Side-chain replacements in a minibinder against a BrnT family toxin

The target is a bacterial toxin of the BrnT family, and the sequence used may be a single domain of the protein. The site of interest spans a set of strands and the helical and loop segments beside them, and it includes hydrophobic, polar and charged side chains.

Target sequence: MIILDIKDEKNQRQEFLEIADLIITPEILDKLIWKHNVTESEVRQVFLDKPRYRFIEKGRYMGEHLYLALGTTDAGRYLAVYFIYKKNKQALIITSRDMTENERRKYAKK

Starting binder: DMAARLAEAERKVRRARTLEEMQRVNTELFRMLGDIGDDEEKIRFTAGLIIEVQAKIEAAEAAQ

Modelled complex:
């Protein structure tokens, strides 16, 4: 039962995140490369090119939240990057994947 | 079974008392993220545990 979605986006569309730095652990770098063929440079490019942020609800924890950054690399690759937004404005990278077709469509229109 | 692994990881986060234990669990959680793939529900749960254990690590480091 799953229709969620558009309402959350509307409620959060005015939020802009100030991100001071990205934290990517060695474990995550290995997984991005081996499982998703995504480099550290590609993740950084997404964040530098004014990505769209989506709040991922079902937070178990107040104060620091899980977000999704939707953006493109310099080569035109469409990525979705999951990250924890820390109180010190650092983005702790959790994982990344290519956008789905639906995500690309929504990203391109907005 | 990933659900069982996550339940055990949650217990480890709750039980961790030393900085070393906390750091080990944190590393395990990040490794589990690679195995979870794109399962958003499990990503959310694991991210919650990471937030919790990192708060414990920060508190332990500040106590020194």
């Amino acid at each position: 039962m799953i229709i969620l979605d558009i309402k959350d986006e509307k409620n959060q569309r005015q939020e802009f995140l100030e991100i001071a730095d990205l934290i990517i652990t060695p474990e995550i770098l290995d997984k991005l490369i081996w499982k998703h063929n995504v480099t550290e440079s590609e993740v950084r490019q997404v964040f530098l090119d004014k990505p769209r942020y989506r709040f991922i609800e079902k937070g178990r924890y107040m104060g620091e939240h899980l977000y999704l950054a939707l953006g493109t690399t310099d080569a035109g690759r469409y990525l979705a990057v999951y990250f924890i937004y820390k109180k010190n404005k650092q983005a702790l990278i959790i994982t990344s994947r290519d956008m789905t077709e639906n995500e690309r469509r929504k990203y391109a229109k907005k | 079974d990933m659900a069982a692994r996550l339940a055990e990881a949650e217990r480890k986060v709750r039980r961790a008392r030393t900085l070393e234990e906390m750091q080990r669990v944190n590393t395990e959680l990040f490794r589990m993220l690679g195995d979870i793939g794109d399962d958003e529900e499990k990503i959310r749960f694991t991210a919650g545990l990471i937030i919790e254990v990192q708060a414990k690590i920060e508190a332990a480091e500040a106590a020194q």

All structures and binding outcomes described here are computed, not measured.

The 64-residue binder meets the target mainly through its second and third helices. From the second, Phe30 and Leu33 lie against target Ile28 and Ile94, while the third runs across target Tyr82, Leu66 and Ile84 toward Lys86. Each step makes one or two replacements in the parent, meaning the best design so far, and is compared with it. Replaced residues always belong to the binder.

Step 1 puts arginine in place of Gly48, in the third helix, and the design is predicted to bind more tightly. Glycine has no lasting contact with the target, whereas arginine lies against target Glu57 and forms a salt bridge with it. Binder Arg44 also gains a salt bridge to Glu57, and binder Ala55 meets target Tyr61. Pairing positive side chains with this carboxylate probably accounts for the gain, perhaps helped by the removal of a flexible glycine from a helix. Arg48 is carried forward.

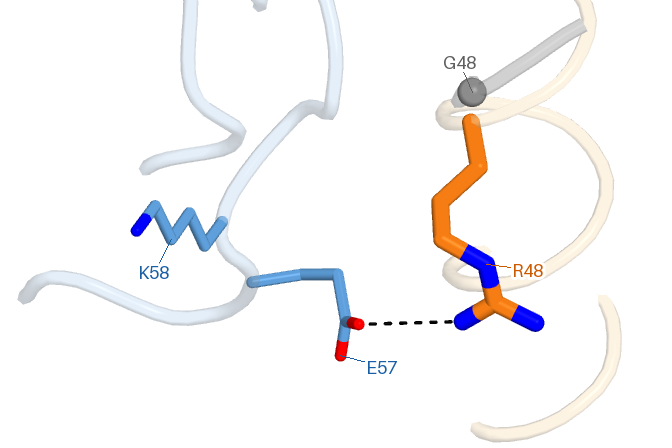
Arginine (orange, new) in place of Gly48 (gray, old), with target Glu57 and Lys58 in blue. The close-ups each come from a single predicted structure, whose polar contacts are dashed; a bond that most other predictions lack is treated as absent in the text.

In step 2, proline in place of Ala16 leaves predicted binding about the same. Neither residue makes a steady contact with the target from this loop, which seems able to accept the more rigid proline. The parent keeps alanine.

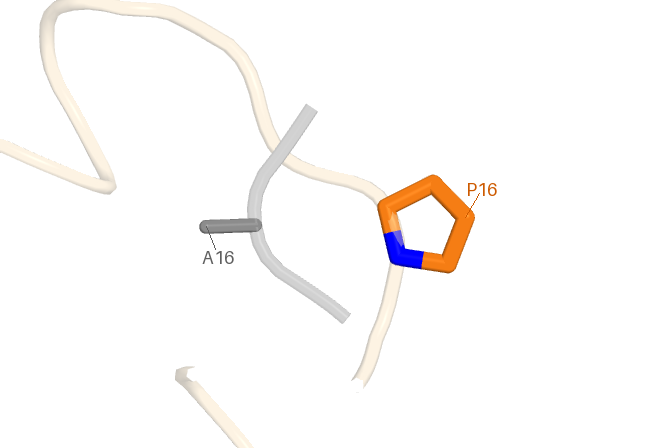
Proline in place of Ala16, with the old binder laid onto the new pose and no target residue near enough to draw.

With tyrosine in place of Phe30, in the second helix, the step 3 design is predicted to bind far more weakly. Phenylalanine sits among target Thr25, Ile28, Leu92 and Ile94. Tyrosine retains Thr25 and Leu92 but loses both isoleucines, and the hydrogen bond from binder Glu40 to target Tyr82 also disappears. The added hydroxyl probably suits this largely nonpolar patch poorly, since burying it means giving up water without a new partner.

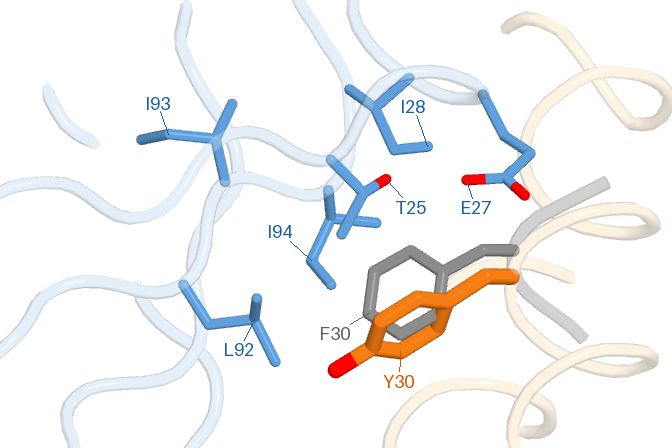
Tyrosine in place of Phe30, near target Thr25, Ile28, Leu92 and Ile94.

Step 4, threonine in place of Ile50 in the third helix, gives much weaker predicted binding. Both residues touch target Ile84, but threonine is smaller and more polar. Elsewhere, binder Leu33 leaves target Ile28, and the hydrogen bonds to target Tyr82 and Lys86 are lost, although binder Thr27 gains contact with target Glu27. Poorer hydrophobic packing at this position may shift the whole binder.

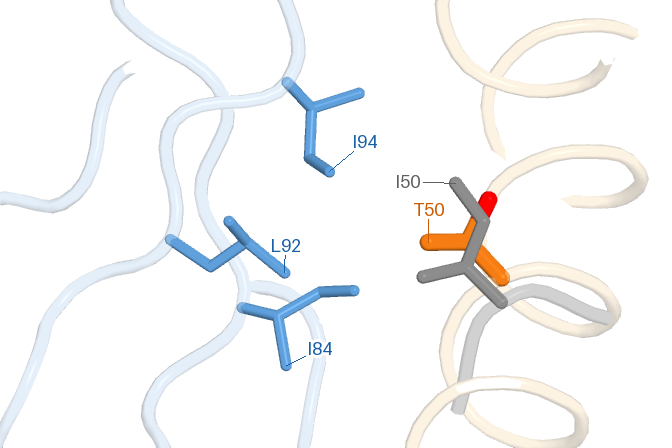
Threonine in place of Ile50, with target Ile84, Leu92 and Ile94.

Step 5 combines arginine in place of Asp35, in the second helix, with asparagine in place of Glu40, in the third, and the design is predicted to bind far more weakly. In the parent, Asp35 forms a salt bridge with target Lys35, and Glu40 both rests on and hydrogen-bonds to target Tyr82. The variant cannot be placed reliably on the target, so its contacts are unknown. The charge reversal beside a lysine, the shorter side chain at position 40, or both could be responsible.

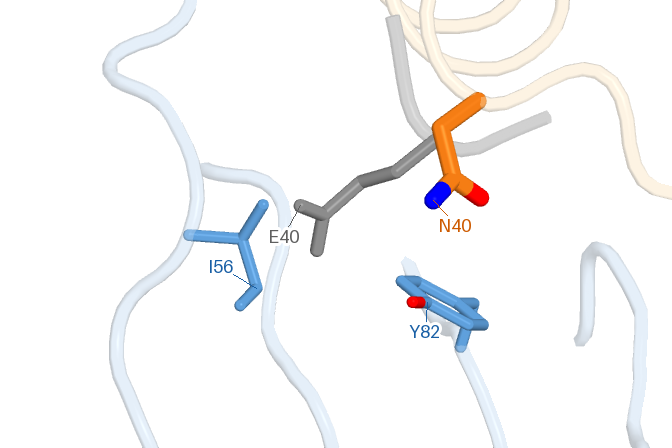
Asparagine in place of Glu40, with target Ile56 and Tyr82.

Leucine in place of Glu40, made alone in step 6, sharply weakens predicted binding. Leucine still lies against target Tyr82 but cannot accept a hydrogen bond from its hydroxyl. This suggests that the polar end of glutamate supplies something that nonpolar contact with the ring does not.

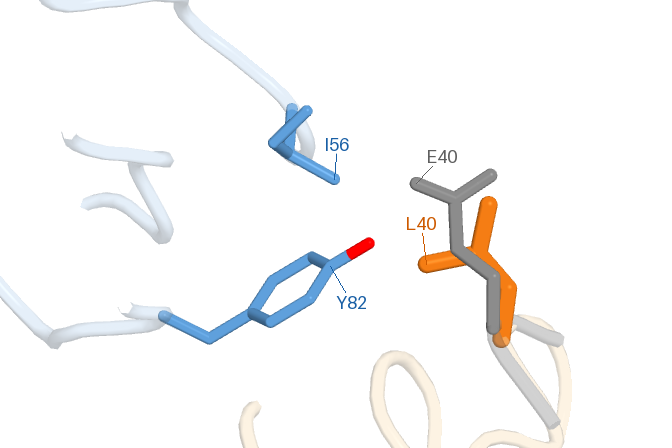
Leucine in place of Glu40, beside target Ile56 and Tyr82.

Step 7 introduces leucine in place of Gly37, in the loop between the second and third helices, and the variant is predicted to bind more weakly. Glycine only grazes target His36, and leucine adds no more than glancing contact with target Lys31 and Lys35. Farther off, binder Ile51 and Glu52 lose contact with target Tyr61. The loop may depend on the backbone freedom of glycine, though the local contacts do not settle this.

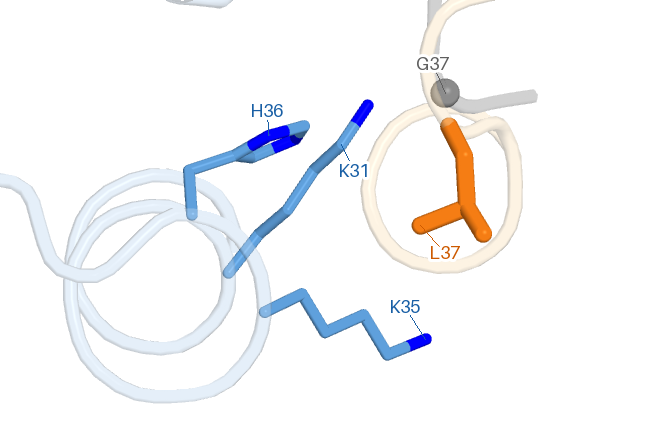
Leucine in place of Gly37, near target Lys31, Lys35 and His36.

Predicted binding falls steeply in step 8, with glutamate in place of Phe30. The ring that fits among target Thr25, Ile28, Leu92 and Ile94 is gone, and no dependable bound arrangement emerges. As with tyrosine, the likely difficulty is a polar group on a hydrophobic surface, here with a full charge.

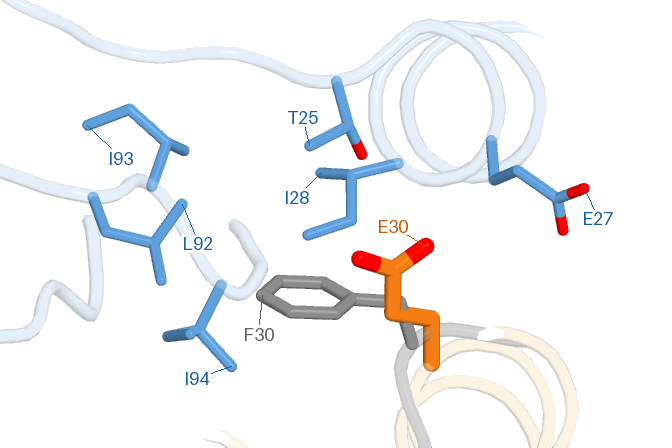
Glutamate in place of Phe30, with target Thr25, Glu27, Ile28, Leu92 and Ile94.

Step 9 has tyrosine in place of Ile43 and lysine in place of Arg48, both in the third helix, and this design is predicted to bind much more weakly. The parent's Ile43 contacts target Tyr82 and Thr95, and its Arg48 pairs with target Glu57. The position of the variant is too uncertain to assign contacts. Tyrosine may be too bulky, and lysine keeps the charge with less reach, but their effects cannot be separated.

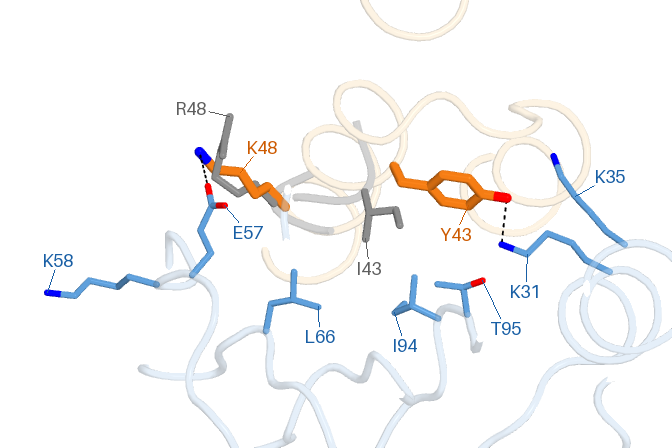
Tyrosine in place of Ile43 and lysine in place of Arg48, with target residues including Glu57, Leu66, Ile94 and Thr95.

In step 10, tryptophan in place of Gly34 and methionine in place of Ala47 together make predicted binding far weaker. Gly34, in the second helix, brushes target Lys31 and Lys35, while Ala47, in the third, sits against target Leu66. No trustworthy complex is obtained. Both replacements put a large side chain where a very small residue faces the target, so crowding at either is plausible.

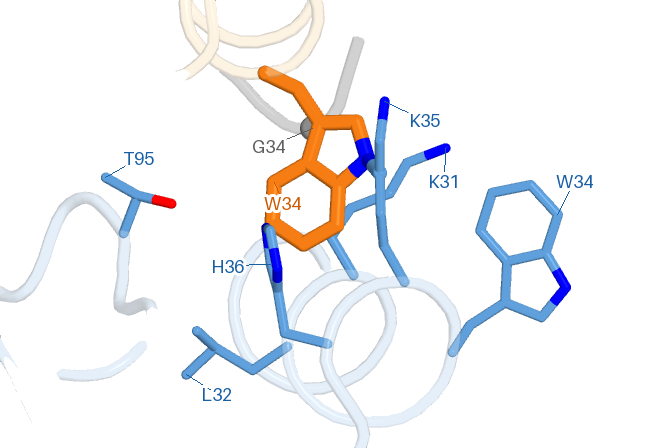
Tryptophan in place of Gly34, near target Lys31, Lys35 and His36.

Valine in place of Ile43, in step 11, yields a design predicted to bind far more weakly. Valine touches the same target residues, Tyr82 and Thr95, so the contacts do not explain the size of the loss. One possibility is that removing a single carbon loosens a close fit.

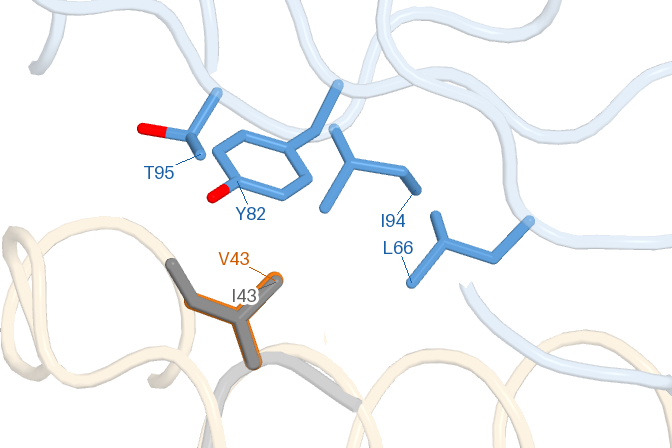
Valine in place of Ile43, with target Leu66, Tyr82, Ile94 and Thr95.

Step 12 puts tyrosine in place of Gln54, in the third helix, and predicted binding weakens. Glutamine hydrogen-bonds to target Lys86, whereas tyrosine only lies against that lysine and target Leu92. Binder Leu33 gains a backbone hydrogen bond to target Lys31, and binder Asp35 loses its salt bridge. The new packing apparently does not make up for the polar contacts given up.

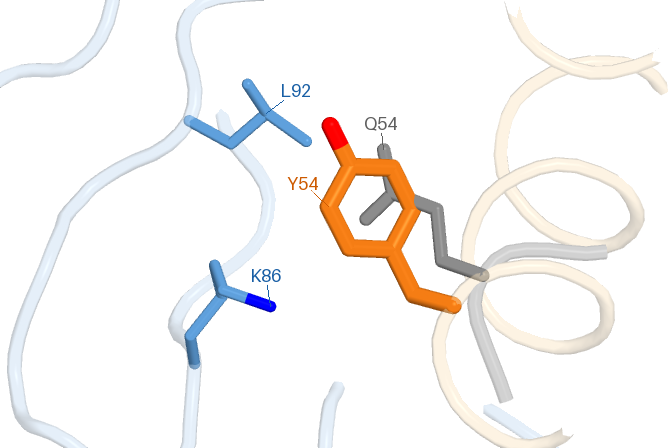
Tyrosine in place of Gln54, beside target Lys86 and Leu92.

With glutamate in place of Gly34, the step 13 design is predicted to bind about as tightly as the parent. Glutamate rests against target Lys31 and Lys35, which glycine scarcely reaches, but the salt bridge from binder Asp35 to Lys35 is lost. The changes may offset each other, and glycine is retained.

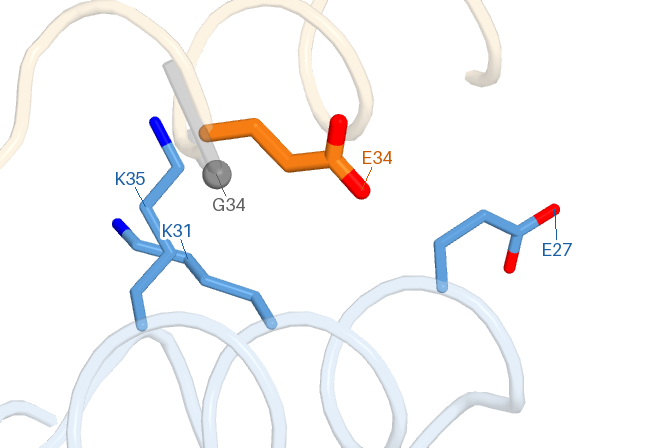
Glutamate in place of Gly34, with target Glu27, Lys31 and Lys35.

Step 14 pairs serine in place of Asp1, at the amino terminus, with isoleucine in place of Val25, in the second helix, and the design is predicted to bind more tightly. Neither position has a lasting target contact before or after, and the salt bridge between binder Asp35 and target Lys35 disappears, so the contacts offer no explanation. An effect on the binder's own packing or net charge is possible. Neither replacement can be credited alone, and both are carried forward.

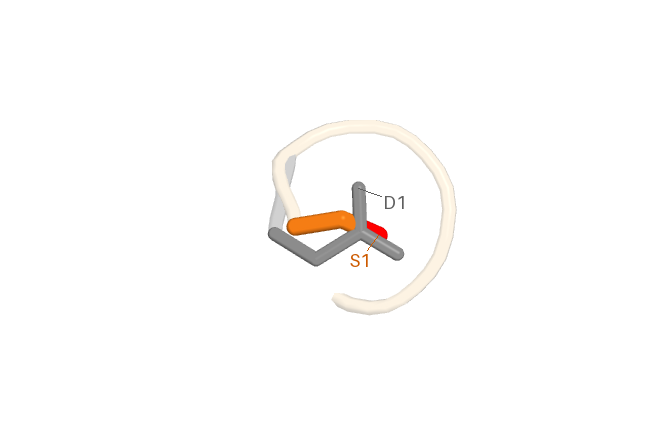
Serine in place of Asp1, with no target residue near enough to draw.

Histidine in place of Glu58, late in the third helix, tightens predicted binding in step 15. In the parent, glutamate touches target Met62 and forms a salt bridge with target Lys87, but it also lies near the like charge of target Glu64. Histidine keeps only the Met62 contact. Binder Leu33 and Gly37 gain backbone hydrogen bonds to target Lys31, while binder Phe30 loses touch with target Ile94. Relief of repulsion, together with these adjustments, may outweigh the lost salt bridge. His58 joins the parent.

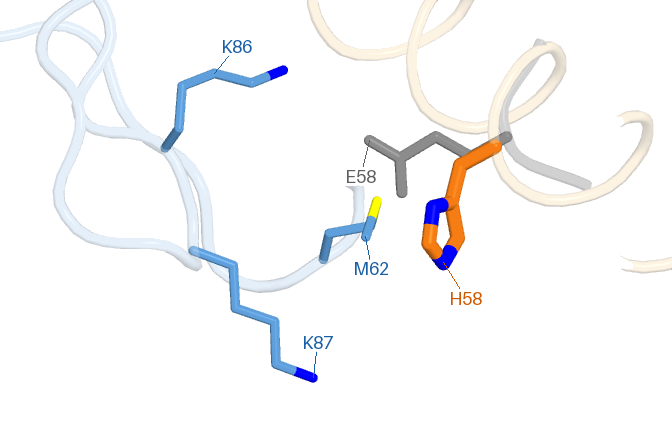
Histidine in place of Glu58, with target Met62, Lys86 and Lys87.

The step 16 design, with valine in place of Phe30 and glutamate in place of Ile50, is predicted to bind far more weakly. In the parent, Phe30 covers target Thr25, Ile28 and Leu92, and Ile50 meets target Ile84. The variant finds no well-defined position on the target. Shrinking one hydrophobic side chain and making the other charged could each contribute, in keeping with the earlier losses at both positions.

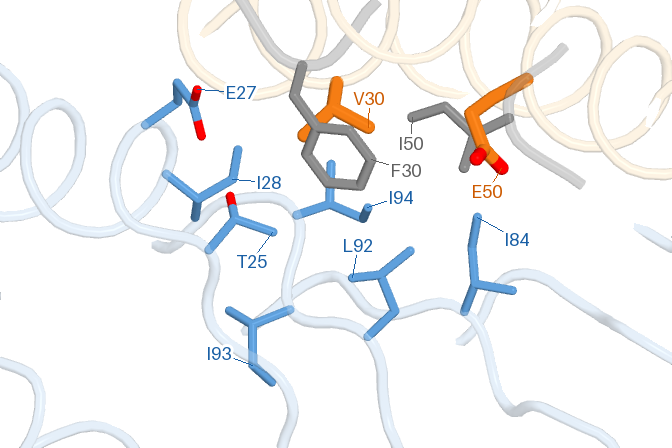
Valine in place of Phe30 and glutamate in place of Ile50, near target Thr25, Ile28, Ile84 and Leu92.

In step 17, asparagine in place of Ile51, in the third helix, greatly weakens predicted binding. Isoleucine nestles among target Gly59, Tyr61, Glu64, His65 and Ile84. Asparagine stays against Gly59 and Tyr61 and hydrogen-bonds to the target backbone at Arg60, Tyr61 and Glu64, but neither it nor binder Ala47 now reaches Ile84. The new hydrogen bonds probably do little more than replace those made with water, leaving the lost hydrophobic packing uncompensated.

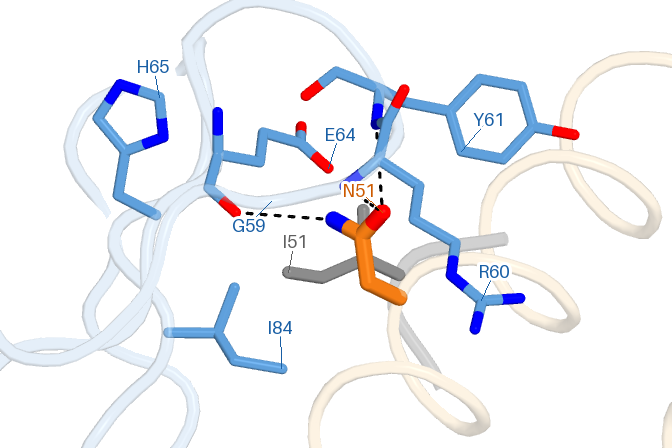
Asparagine in place of Ile51, with target Gly59, Arg60, Tyr61, Glu64, His65 and Ile84.

Step 18 has tyrosine in place of Leu33, in the second helix, and threonine in place of Arg44, in the third, and the result is predicted to bind much more weakly. Tyrosine remains on target Ile28 and Ile94, but the backbone hydrogen bonds from positions 33 and 37 to target Lys31 are lost. Threonine still touches target Glu57, without the salt bridge, and trades target Ile56 for Leu66. Either replacement could account for the decline.

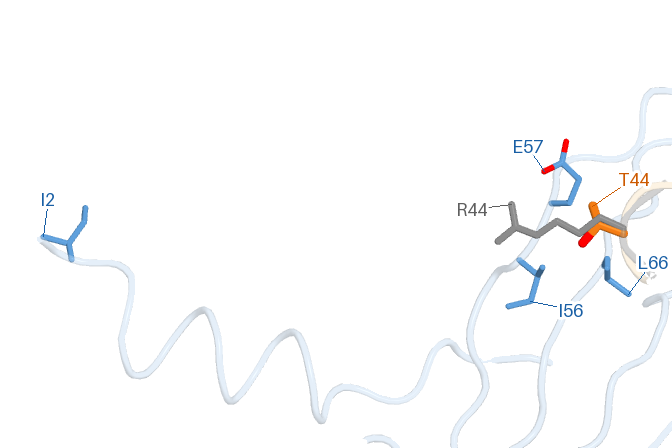
Threonine in place of Arg44, near target Ile56, Glu57 and Leu66.

Glutamine in place of Arg44, the only replacement in step 19, makes predicted binding far weaker. Glutamine contacts target Ile56 and Leu66 but gives up the salt bridge to Glu57. Binder Ala47 and His58 part from target Ile84 and Met62, respectively, although binder Glu40 gains a salt bridge to target Arg97. The positive charge beside Glu57 thus appears important, which also fits the result with threonine.

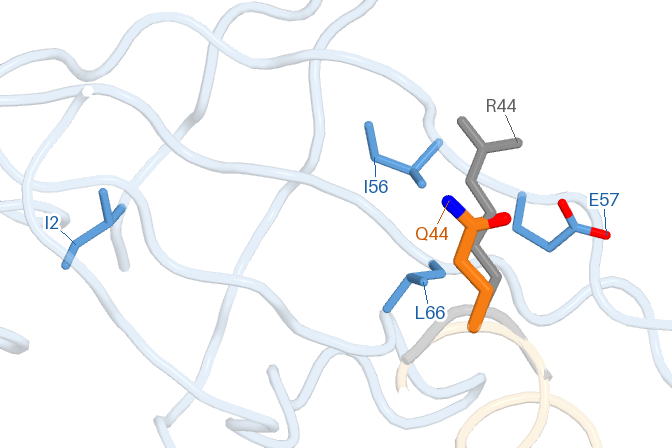
Glutamine in place of Arg44, with target Ile56, Glu57 and Leu66.

The best design overall is that of step 15. It differs from the starting binder by Ser1, Ile25, Arg48 and His58, and it is predicted to bind far more tightly.

Final binder: SMAARLAEAERKVRRARTLEEMQRINTELFRMLGDIGDDEEKIRFTARLIIEVQAKIHAAEAAQ

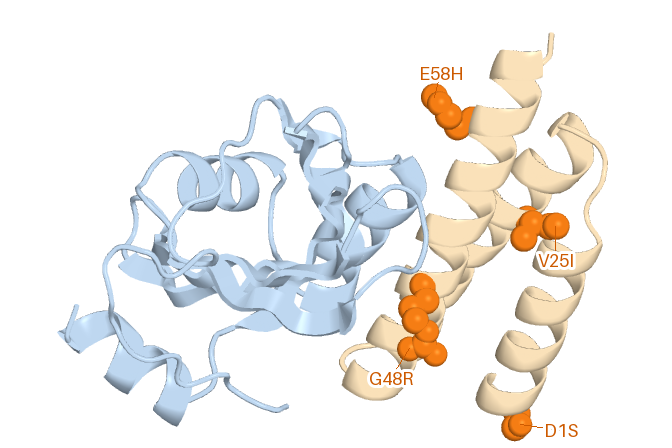
The final complex, with the target in pale blue, the binder in pale orange and the side chains that differ from the start as orange spheres.

For this target, the predictions favor a closely fitted hydrophobic center. Binder Phe30 and Leu33 together cover target Ile28, Leu92 and Ile94, binder Ile43 meets target Tyr82, and binder Ala47, Ile50 and Ile51 gather around target Ile84. Single replacements support phenylalanine at position 30 and isoleucine at 43, 50 and 51, whereas positions 33 and 47 are changed only in paired replacements. Around this center, the predictions favor arginines at 44 and 48 facing target Glu57, glutamate at 40 and glutamine at 54 as hydrogen-bond partners for target Tyr82 and Lys86, and histidine over glutamate at 58, near target Met62 and Glu64. They disfavor adding polarity or charge to the hydrophobic center, shortening Ile43, putting a bulky residue such as leucine at loop position 37, removing the charge of Arg44, and exchanging the hydrogen bonds at 40 and 54 for packing alone.